# Pairing a minibinder with a strand of Lsr2

A lone phenylalanine stands at one end of the binding site on Lsr2, a nucleoid-associated protein from Actinomycetes. It is the site's only aromatic residue, and beyond it runs a long strand rich in valine and lysine.

Target sequence: MSFRKVKTVQKKVVVLVDDRDGSVAEQTISFAFKGVSYEIDLSNENAEEFERVISPWISAARRVGGRLNSRRVGQSAAPESKSSQVRRWAREKGISLSERGRIPTAIIEQFEKETR

Starting minibinder: SRAEFEALVARMIAMLDAVRALAPLLTPAELERRFRAELERFKRENPQVLSWTVERRTDGNRTVIRIEIRFRVDGMHFALIYIFDAVEDPPGAQ

The binder's third strand pairs with the target backbone from V6 to V17, while its first helix lies against target Q10, K12 and V14. Each round alters the current lead, meaning the best design so far. All structures and binding effects described here are computed, and none has been measured.

## The third strand and its side chains

Round 1 makes the change Y82R in the binder's third strand, and the target is predicted to find this variant a looser partner. Binder Y82 lies against target K12, whereas the arginine variant cannot be placed reliably. A ring suits the hydrocarbon stem of lysine, so the likely cost is trading that fit for repulsion between positive charges.

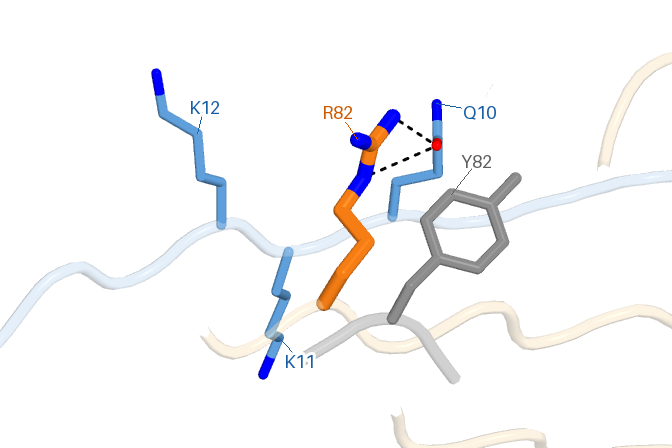
Y82R beside target Q10, K11 and K12, with the old side chain gray, the new one orange and target residues blue. Here and below, any dashes link polar atoms that lie close in one sampled model; the text goes by what most predictions agree on, which may be fewer bonds.

Round 2 tries M76E, near the start of the same strand, and predicted binding is reduced. The methionine only grazes target L16, and the glutamate variant yields no trustworthy arrangement. Target E39 and D41 are nearby, which suggests that another negative charge is unwelcome.

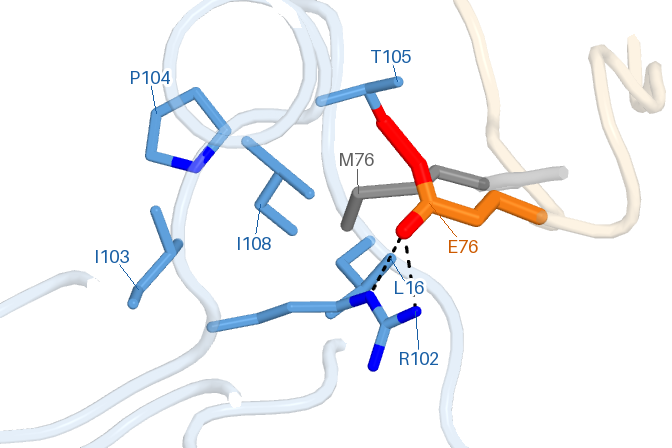
M76E with target L16, R102, I103, P104, T105 and I108.

In round 3, I81Y is predicted to be a wash. Both residues make backbone hydrogen bonds with target V13 from the middle of the binder strand. This position appears to work through its main chain, leaving room for a larger side chain. The starting design remains the current lead.

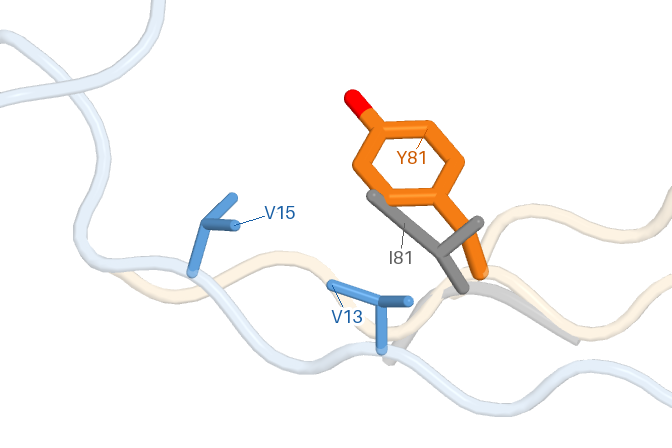
I81Y with target V13 and V15.

Round 4 tries M76H, which is predicted to bind far better than the current lead. Where methionine only brushed target L16, histidine rests against L16 and D41 and hydrogen-bonds to D41. Its compact, polar ring plausibly suits this boundary between greasy and acidic surfaces.

Elsewhere, binder H77 settles against target V17, binder Y82 hydrogen-bonds to target Q10, and binder E88 forms a salt bridge with target R4, while binder P28 and E88 leave target F3. M76H is carried forward.

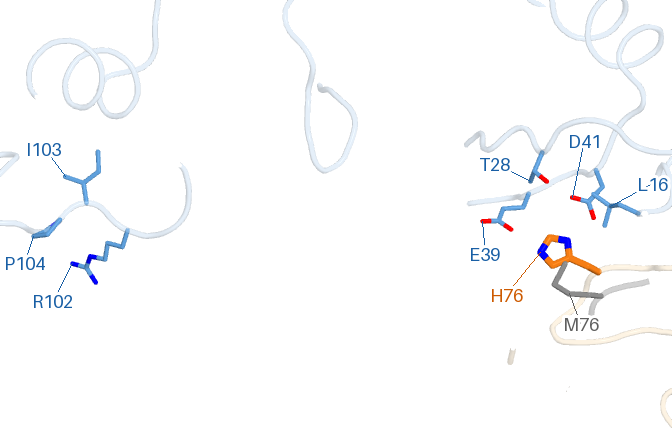
M76H with target L16, T28, E39, D41, R102, I103 and P104.

Round 5 combines H77T in the strand with D89L in the loop after it, and this binder is predicted to outperform the current lead. Threonine, a good strand former, keeps the backbone pairing and packing with target V17 but gives up a hydrogen bond to target D19. Leucine keeps the aspartate's backbone bond and packing with target K5, and binder R70 now also meets target V17. A steadier strand or a less polar contact could be helping, but neither change is tested alone. Both are carried forward.

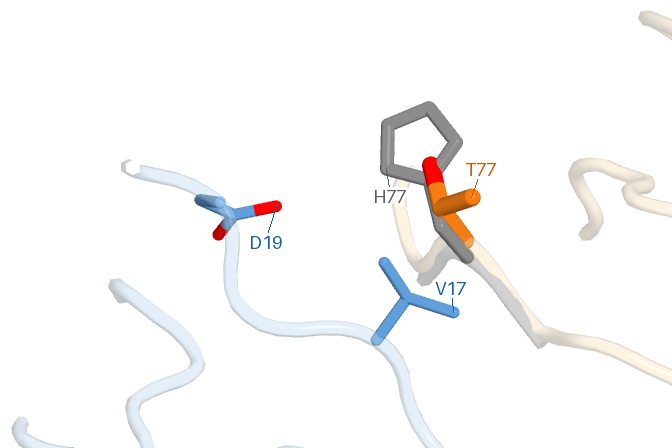
H77T with target V17 and D19.

With A86G, in round 6, the target is expected to find the binder an unchanged partner. Alanine, late in the third strand, rests on target T8, while glycine only skims V6, K7 and T8. The methyl group's contact seems to contribute little, and the current lead keeps alanine.

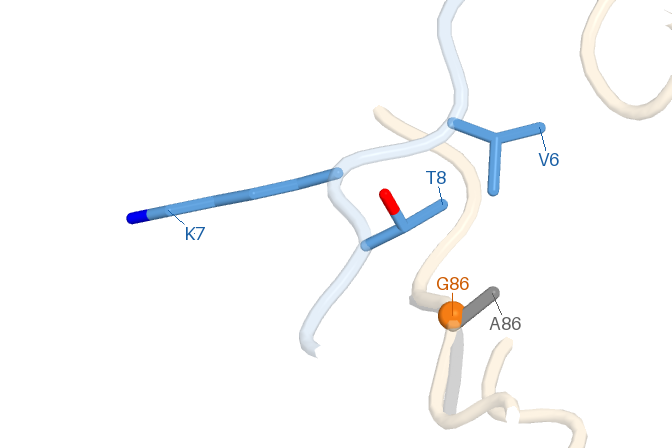
A86G with target V6, K7 and T8.

## Around target V14 and L16

After H76Y, in round 7, predicted binding is sharply reduced. Tyrosine still lies against target L16 and D41, but its hydrogen bond goes to E39 instead of D41. Binder R70 also loses its packing with target V17, though binder A23 gains a backbone hydrogen bond to target R4. The longer side chain probably overshoots the partner that histidine reaches, so a ring alone is not enough.

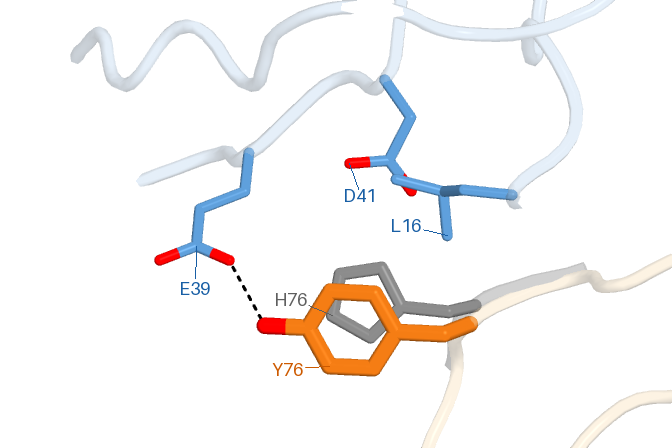
H76Y with target L16, E39 and D41.

Round 8 pairs F78R with L80K, and the prediction is a severe impairment. In the current lead's third strand, F78 covers target V14 and L16, and L80 also meets V14. The variant has no dependable modelled position. Placing positive charges against this hydrophobic patch is a likely cause, although the damage cannot be assigned to either change individually.

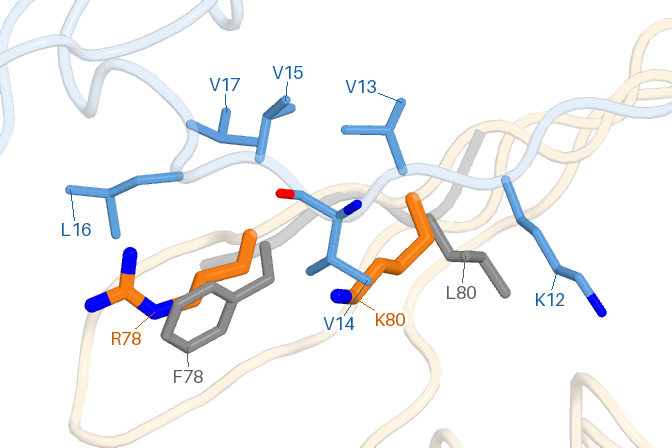
F78R and L80K, laid onto the earlier design's pose, with target K12 through V17.

## The first helix and the strand beside it

Round 9 makes R20A in the first helix, and versus the current lead it is modelled to bind better. Alanine touches target Q10 just as arginine did. Further along the helix, binder A23 gains a backbone hydrogen bond to target R4, and binder P24 comes against target F3 and V6. Removing a long, positive side chain may let the helix settle nearer this basic stretch of the target. R20A is carried forward.

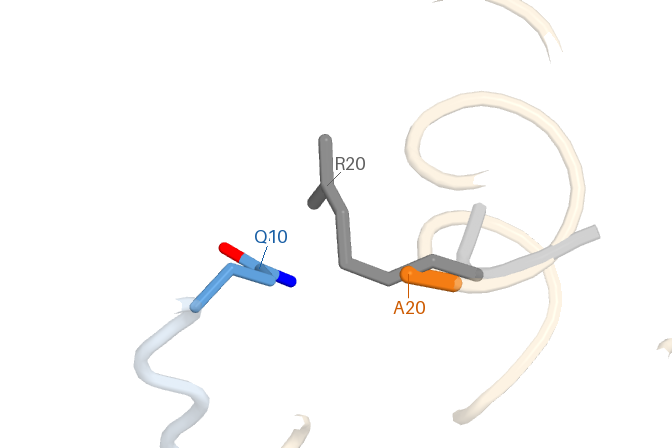
R20A with target Q10.

In round 10, the binder bearing D85R is predicted to perform like the current lead. This strand position keeps its backbone pairing with target V9 despite the reversed charge, suggesting that its side chain matters little. Binder L25 gains contact with target M1, and binder A86 loses contact with target T8.

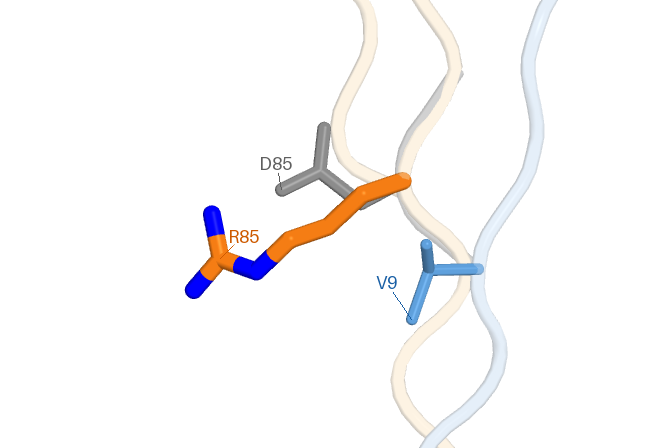
D85R with target V9.

Round 11 introduces L80D, and the target is expected to find the binder a looser partner. Aspartate still sits against target V14, as leucine did, and binder F71 joins it there. However, binder A20, A23 and P24 lose their respective contacts with target Q10, R4 and F3. A carboxylate pressed against valine probably gives up water without gaining a polar partner.

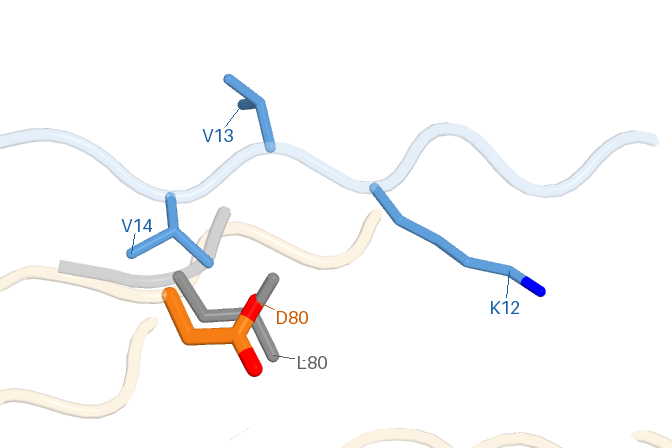
L80D with target K12, V13 and V14.

After L80V, in round 12, predicted binding is about unchanged. The shorter valine scarcely reaches target V13 and V14. Binder V9 and F78 also lose their packing with target V14, as does binder P24 with target F3. The contacts do not explain why these losses are tolerated, but the comparison with aspartate suggests that staying nonpolar matters more here than size. The current lead keeps leucine.

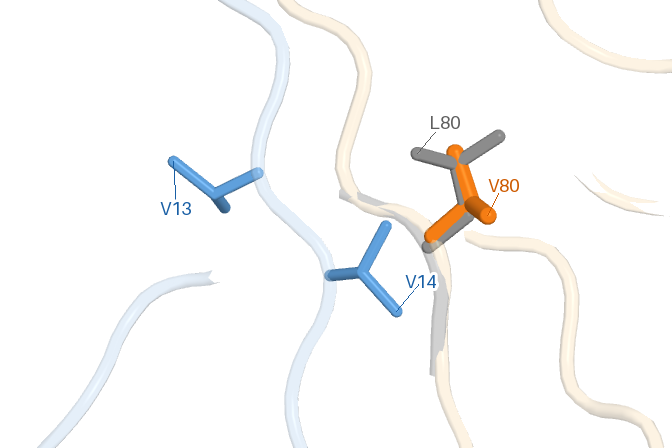
L80V with target V13 and V14, the old binder laid onto the new pose.

## Along the target from R4 to K11

Round 13 tries D85E, a probable wash by prediction. Glutamate keeps the negative charge and the backbone pairing with target V9, while binder A86 slips off target T8. As with arginine at this position, the main chain seems to do the work.

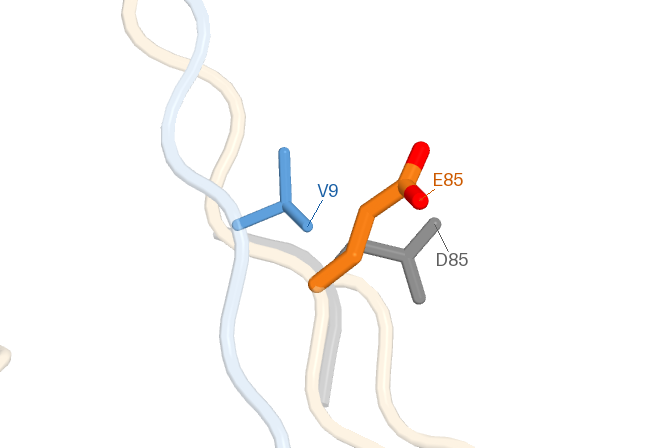
D85E with target V9.

Round 14 places T27R in the loop after the first helix, and the variant is predicted to bind about as well as the current lead. Threonine and arginine alike make only glancing contact with target R4. The added positive charge presumably stays far enough away in solvent to avoid much repulsion.

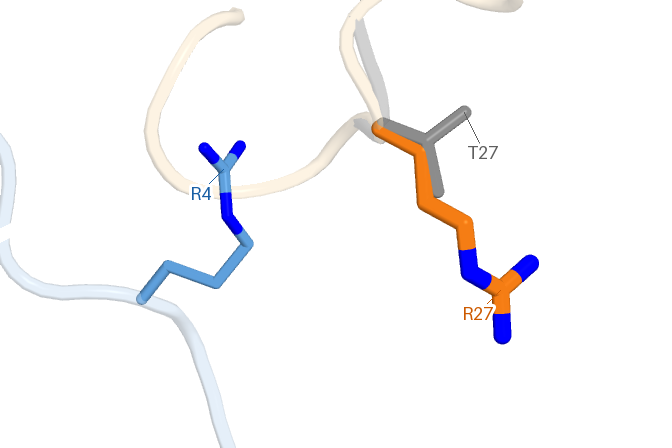
T27R with target R4, the old binder laid onto the new pose.

In round 15, the binder bearing I83V is computed to match the current lead, or nearly so. Backbone pairing with target K11 persists. Isoleucine and valine are both branched near the backbone and at home in strands, which may be why losing one carbon makes little difference.

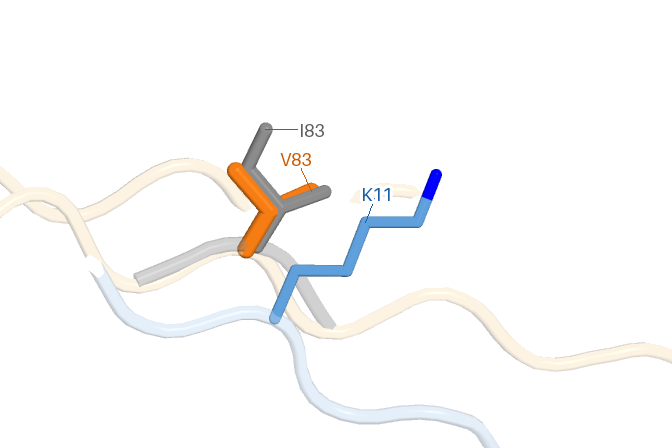
I83V with target K11.

With A86P, in round 16, the target is predicted to find the binder a looser partner. Alanine's packing with target T8 gives way to faint contact with V6, K7 and T8. Binder A20, A23 and P24 let go of target Q10, R4 and F3, although binder F71 reaches target V14 and binder Y82 hydrogen-bonds to target Q10. Glycine loses the same T8 packing without penalty, so the likelier problem is that proline, with its constrained ring and missing amide hydrogen, distorts the strand.

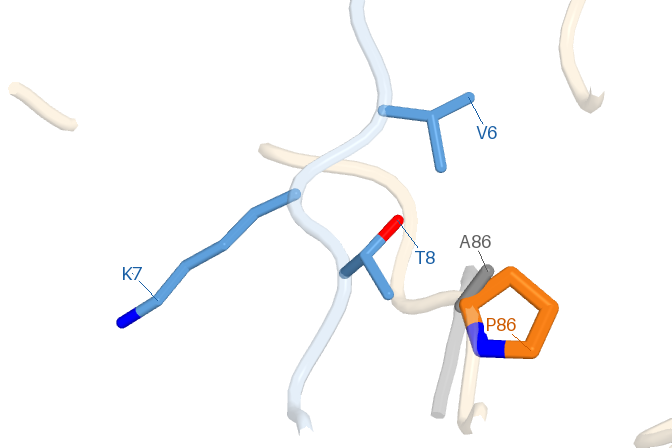
A86P with target V6, K7 and T8.

## The whole interface

The best design is the one from round 9, which carries R20A, M76H, H77T and D89L. It is predicted to bind far better than the start, and its interface is modelled with confidence.

Final sequence: SRAEFEALVARMIAMLDAVAALAPLLTPAELERRFRAELERFKRENPQVLSWTVERRTDGNRTVIRIEIRFRVDGHTFALIYIFDAVELPPGAQ

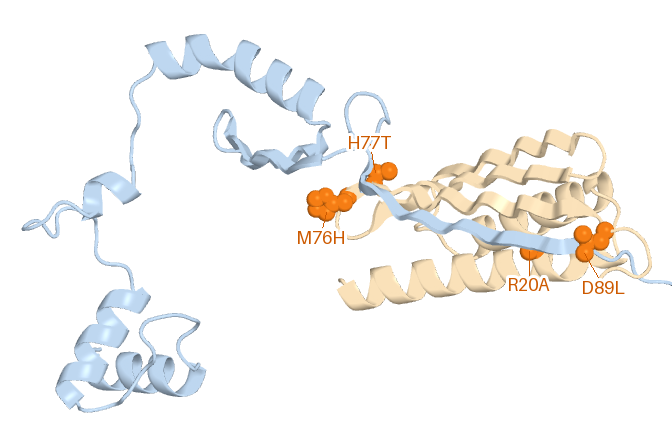
The final complex, with the target pale blue, the binder pale orange and side chains that differ from the start shown as orange spheres.

The predictions favor a binder that offers Lsr2 a long, regular strand, with positions 77, 79, 81, 83, 85, 87 and 89 bonding to the target backbone from V17 back to K5. Of these, 81, 83 and 85 tolerate the substitutions tried. The intervening side chains supply much of the fit. Histidine is the best residue tested at 76, where it meets target L16 and hydrogen-bonds to D41. Nonpolar residues are favored at 78 and 80, over target V14 and L16, and tyrosine at 82, against target Q10 and K12.

On the binder's helix, F5 and V9 help cover target V14, D17 pairs with target K12, and a small alanine is favored over arginine at 20. Threonine at 77 and leucine at 89 are supported only as a pair. The predictions argue against glutamate or tyrosine at 76, charge in the 78 and 80 patch, arginine at 82 and proline at 86.